A phenylalanine on a strand near the N-terminus is the landmark of this site on the target, a DUF3850 domain-containing protein from Bacilli. The binder was a 63-residue minibinder. All structures and binding effects described here came from computation, not from experiment.

Target sequence: MNPSDSINLRFDHKLKILPEYYYAVEDGRKTFEIRKNDRGFHLGQTVLLQKHSESRYTGDNILVEITYMTDYEQKDGYVVFGFRKLFEIPGKFNDEEEQSDE

Starting binder: DEERKKKDKRGRSLRLQLWKISDNGYEVRVQIIDDNGKTTEKLRIVEVEPKELKEIFKLRLEE

Predicted starting complex, target first:
């Protein structure tokens, strides 16, 4: 009934990520995002990358921490942020806990 | 993509609970909670090794 320990981690943003890019992050091949900075991304913030396909969330998530930012050579209003992966939260799709639709 | 305008049930924090499942085995149960501490989403269980616990729990500093 009681966990051995418990912590709460605030995360600052939730972002949709297409499966192709989700897999790349999962594999360690993609460690950055290029996004319109319409919500004020900052170093040290945490982002929950939520796998999203065909208008639905699949239940797979990856929590990352922004470790680098630049807007060098980007379109106006866009930033590149680099991140490190904190851990993965793979979803299970075999029951009603599917989060992608309700 | 979806849209951030749908602000009905967005979690603001991950609650990570460490559960001992064997003598040397642990799992982390993950939930998304809102600003009031109410669970808005139950995520899946993640098995972790002891060294991974250090990574997770050094995030205890209020971010």
């Amino acid at each position: 009934m009681n966990p051995s320990d418990s912590i709460n981690l605030r995360f600052d943003h939730k972002l949709k990520i297409l499966p192709e890019y989700y897999y790349a992050v999962e594999d360690g091949r993609k460690t950055f995002e290029i996004r319109k900075n319409d919500r004020g991304f900052h170093l040290g913030q945490t982002v929950l990358l939520q796998k999203h396909s065909e208008s639905r969330y699949t239940g797979d998530n990856i929590l990352v921490e922004i470790t680098y930012m630049t807007d060098y050579e980007q379109k106006d209003g866009y930033v590149v942020f680099g991140f490190r992966k904190l851990f993965e939260i793979p979803g299970k799709f075999n029951d009603e806990e599917e989060q992608s639709d309700e | 993509d979806e849209e951030r305008k749908k602000k009905d049930k967005r979690g603001r924090s991950l609650r990570l609970q460490l559960w001992k499942i064997s003598d040397n085995g642990y799992e982390v149960r993950v939930q998304i909670i809102d600003d009031n501490g109410k669970t808005t989403e139950k995520l899946r269980i993640v098995e972790v090794e002891p060294k991974e616990l250090k990574e997770i729990f050094k995030l205890r500093l209020e971010e």

The starting design, the initial lead, had no reliably modelled pose, so its contacts were unknown. The first variant made the loop replacement G11N. Predicted affinity hardly moved, and the pose remained uncertain.

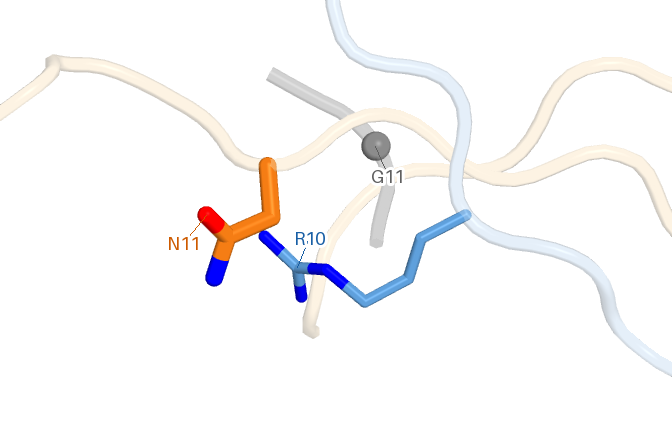
G11N near target Arg10, with the old binder overlaid on the new pose (old side chain gray, new orange, target blue). These views use one predicted model apiece and draw its polar contacts as dashes; some don't hold up in repeat predictions, and the text doesn't count them.

S13D + L43K put charges into the binder's first strand and a loop. The pair was predicted to be harmful, and there was no dependable pose to explain why.

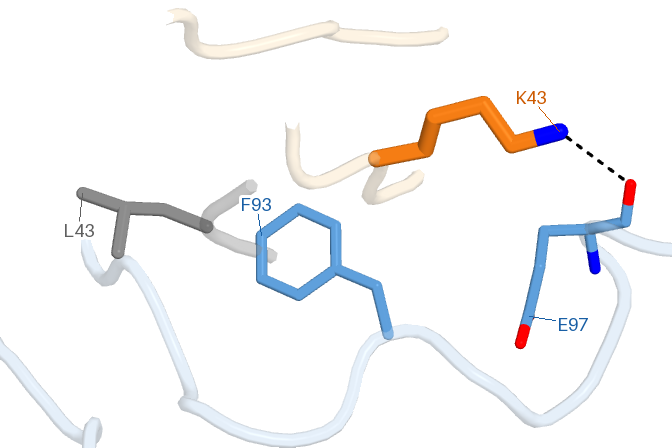
L43K with target Phe93 and Glu97, the old binder overlaid on the new pose.

L14F + R15D enlarged one side chain of the first strand and reversed its neighbor's charge. Predicted affinity fell, again without a settled pose.

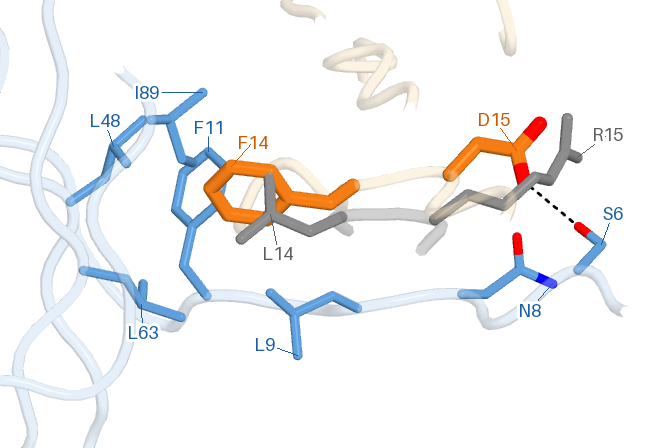
L14F + R15D with target Asn8, Leu9, Phe11, Leu48 and Ile89.

S13I + E41Y + R44Y placed a branched hydrophobic residue in that strand and two aromatics in a loop. The set was expected to hurt, and the placement stayed unresolved.

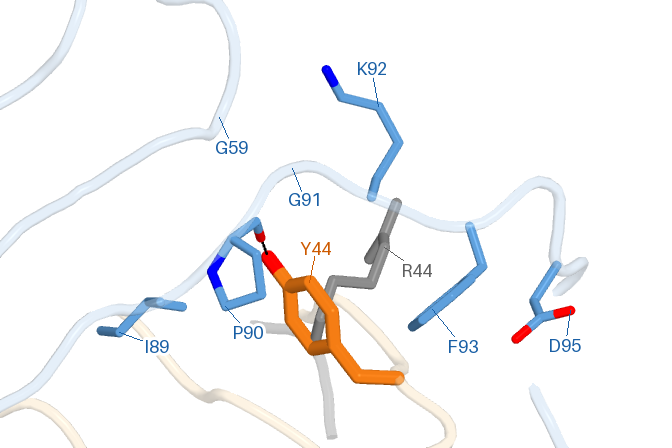
R44Y with target Gly59 and the stretch from Ile89 to Phe93.

R12Y exchanged a flexible, charged side chain in the first strand for an aromatic one. It was predicted to improve binding and became the current lead. A defined pose emerged, with binder Tyr12 forming a backbone hydrogen bond to target Phe11 and lying against the target from Phe11 through Lys14. The ring probably helped anchor the strand pairing, and removing a positive charge near target Lys14 may also have contributed.

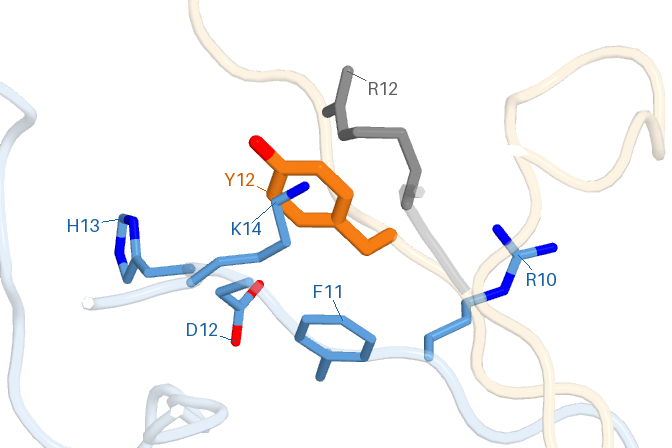
R12Y with target Phe11, Asp12, His13 and Lys14.

I32F altered a second-strand residue that rested on target Phe11 and Leu48. Predicted affinity fell, and the pose became uncertain again. The space that suited isoleucine was probably too tight for a ring.

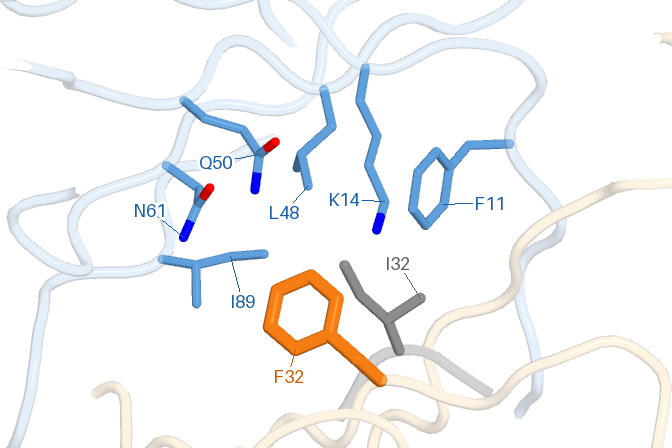
I32F with target Phe11, Lys14, Leu48 and Gln50.

L16F + E63Q came next. Binder Leu16, in the first strand, paired its backbone with target Ile7 and touched Ile7 and Leu9, while the binder's terminal Glu63 had no lasting contact. Predicted affinity rose, and both replacements entered the current lead. Binder Phe16 kept those interactions and also reached target Phe87, although binder Arg44 left target Phe93. Fuller hydrophobic packing was a plausible cause, but the pair was never separated, and Gln63, still without steady contact, also removed a charge.

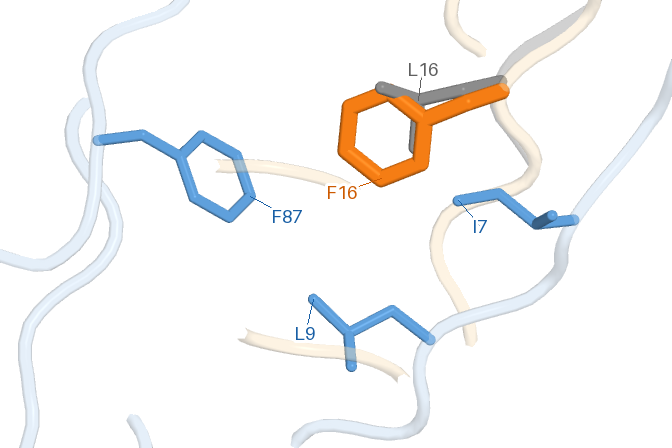
L16F with target Ile7, Leu9 and Phe87.

T40L changed a loop residue that made no regular contact with the target. It was predicted to be harmless but brought no gain, so the lead stood. The leucine found no partner either, and binder Tyr12 and Arg44 lost some packing.

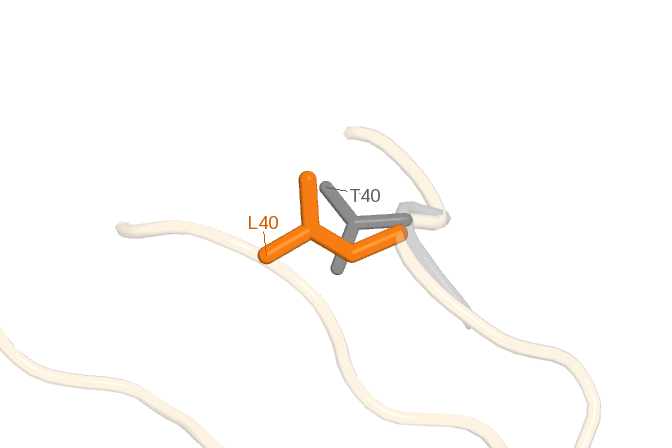
T40L, with no target residue near enough to draw.

In L43K + R60L, binder Leu43 had grazed target Gln50, Asn61 and Ile89, and Arg60, in the binder's second helix, had leaned on target Ile7. The combination was predicted to impair binding. Binder Lys43 hydrogen-bonded to the backbone of target Gly59, and Leu60 touched target Ile7 and Leu9. Elsewhere, however, binder Glu41 lost its salt bridge to target Lys14 and binder Phe16 lost its packing on target Ile7. Such losses may have outweighed the gains.

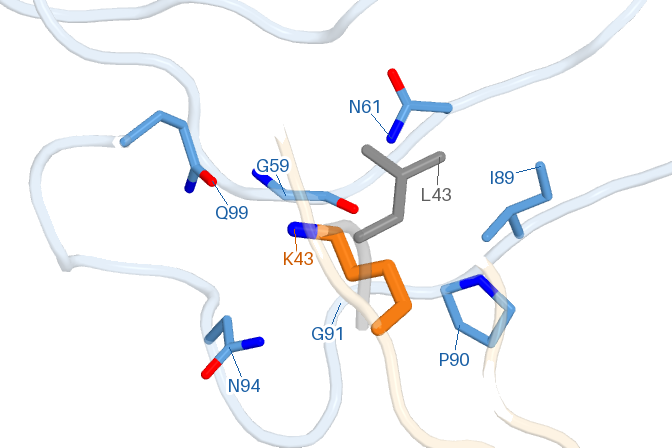
L43K with target Gly59, Ile89 and Gly91.

W19P + L43I + R44Y replaced binder Trp19, a first-strand residue covering target Met1, Asn2 and Pro3, along with the lightly engaged Leu43 and with Arg44, which lay against target Gly59 and Gly91. Predicted affinity fell sharply, and no reliable pose remained. Proline removes both the large ring and a backbone NH, making it a likely culprit, though the loop changes could have shared the blame.

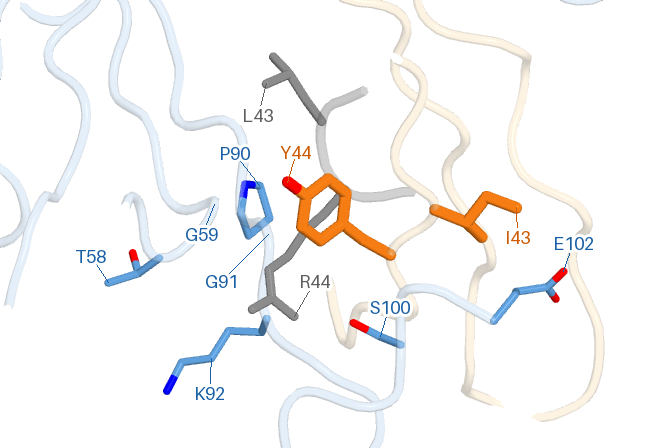
L43I + R44Y with target Thr58, Gly59, Pro90 and Gly91.

Y12A + E41F + L43F took away the binder's ring along target Phe11 to Lys14, the glutamate that bonded to target Lys14 and Gln50, and the same loop leucine. This variant was expected to hurt. The pose shifted, and binder Ala12 kept its backbone bond but touched only target Phe11. Binder Phe41 met target Tyr57 and Gly59, and Phe43 met target Ile89, apparently too little to repay the lost packing and polar bonds.

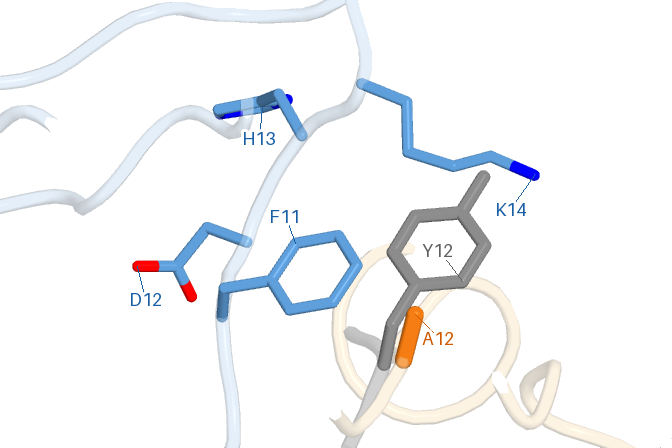
Y12A with target Phe11, Asp12, His13 and Lys14.

L18F + T40L + E41Q changed binder Leu18, whose backbone and side chain both engaged target Ser4 and Asp5, plus the unengaged Thr40 and the salt-bridging Glu41. The trio was predicted to be helpful and was carried forward. Binder Phe18 kept the backbone bonds and now packed against target Asp5 and Ile7, while binder Lys20 gained a backbone bond to target Ser4. Binder Gln41 traded the polar bonds for contact with target Tyr57, so the salt bridge was dispensable here. T40L alone had been neutral, which pointed to position 18 or 41 without distinguishing them.

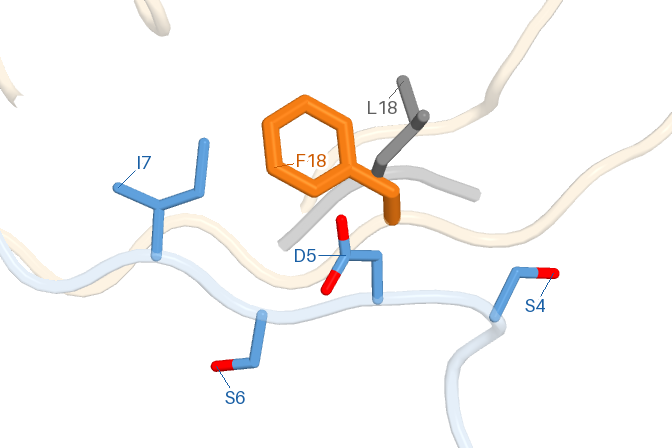
L18F with target Ser4, Asp5, Ser6 and Ile7.

V30I lengthened a second-strand side chain that only brushed target Ile89. Predicted affinity stayed about level, and the valine was retained. Isoleucine made fuller contact with target Ile89, but binder Leu59 lost target Leu9, perhaps cancelling the benefit.

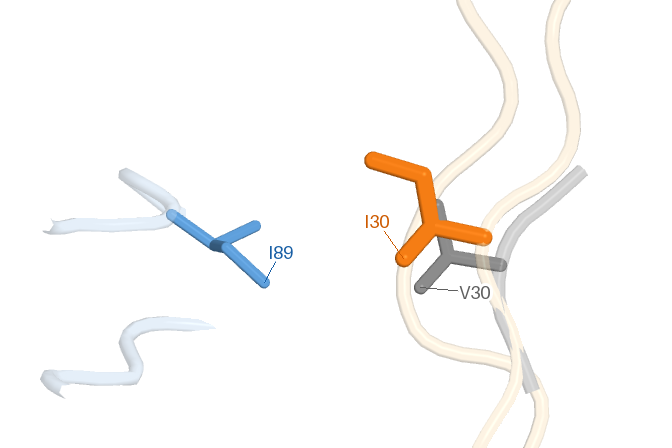
V30I with target Ile89.

S13D + L14V returned to the first strand. Binder Ser13 skimmed target Asn8 to Phe11, whereas binder Leu14 paired its backbone with target Leu9 and sat among target Leu9, Phe11, Leu48 and Ile89. The pair was predicted to impair binding severely, and the defined pose disappeared. Valine may have underfilled the hydrophobic cluster, and aspartate is a poor strand former, but neither was tested alone.

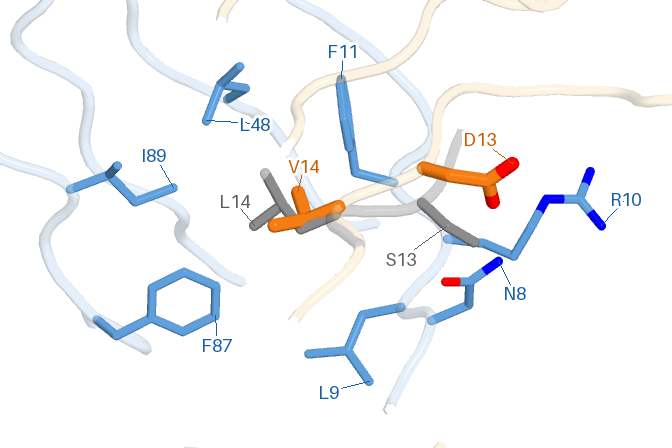
S13D + L14V with target Asn8, Leu9, Phe11, Leu48 and Ile89.

Y12F removed the hydroxyl from the binder ring lying along target Phe11 to Lys14. It was predicted to be harmless, with no clear gain, and tyrosine stayed. Phenylalanine kept the backbone bond and all the packing except that on target Asp12, suggesting that the ring mattered more than its hydroxyl.

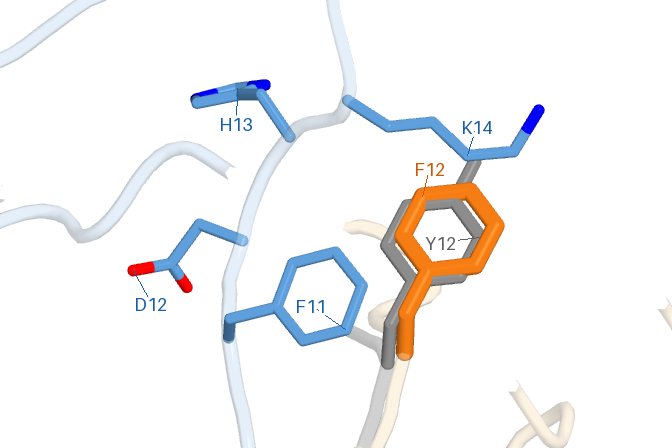
Y12F with target Phe11, Asp12, His13 and Lys14.

L43P replaced the binder's loop leucine, which by then touched target Asn61. Predicted affinity rose sharply, making this the current lead. The proline itself made no steady contact. Instead, binder Leu14 gained target Phe87, binder Phe16 gained target Ile89, and binder Arg44 moved from target Phe93 to Gly59, while a few other contacts lapsed. Proline may have stiffened the loop in a shape that seated the strands better, though the contacts alone did not establish this.

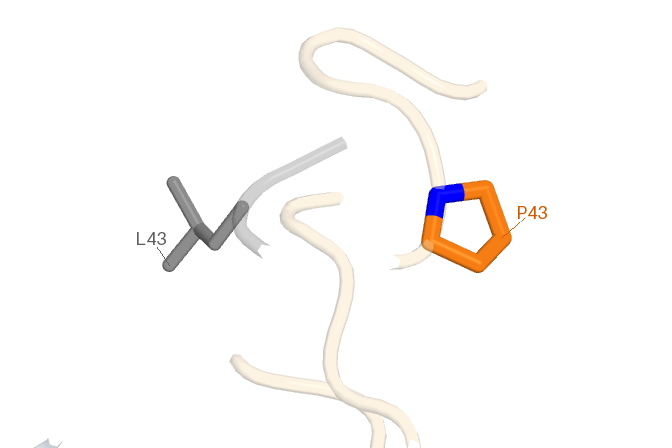
L43P, with the old binder overlaid on the new pose and no target residue near enough to draw.

That variant was the best overall, with a confidently modelled interface and predicted binding far above the start. It carried R12Y + L16F + L18F + T40L + E41Q + L43P + E63Q.

Final binder: DEERKKKDKRGYSLRFQFWKISDNGYEVRVQIIDDNGKTLQKPRIVEVEPKELKEIFKLRLEQ

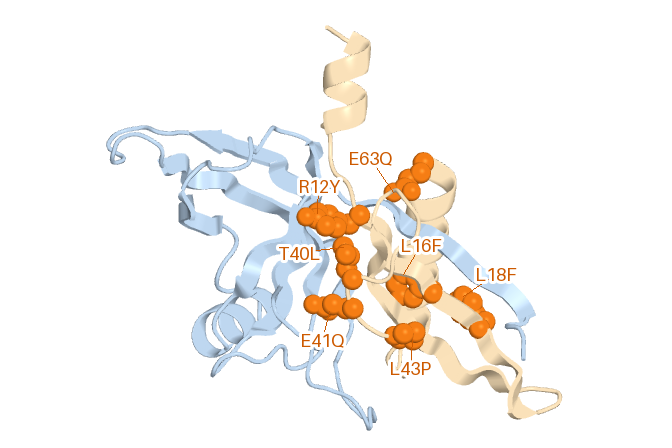
The final complex, with the target pale blue, the binder pale orange and the side chains changed from the start as orange spheres.

For this target, the predictions favored a binder strand pairing through positions 12, 14, 16 and 18 with the backbone of target Phe11, Leu9, Ile7 and Ser4/Asp5, respectively. Position 12 called for an aromatic ring, either tyrosine or phenylalanine. Leucine at 14 and isoleucine at 32 fitted against target Phe11 and Leu48. Phenylalanines at 16 and 18, each introduced alongside other changes, covered target Phe87 and Ile89, and Asp5 and Ile7, respectively. Binder Trp19 lay over the target's N-terminus, binder Ile56, Phe57 and Leu59 extended the hydrophobic cover from the second helix, and proline was favored at loop position 43.

The predictions argued against phenylalanine at binder position 32. Less firmly, because these came only in combinations, they disfavored alanine at 12, aspartate at 13, valine or phenylalanine at 14, proline at 19, lysine at 43 and aromatics at 41, 43 or 44.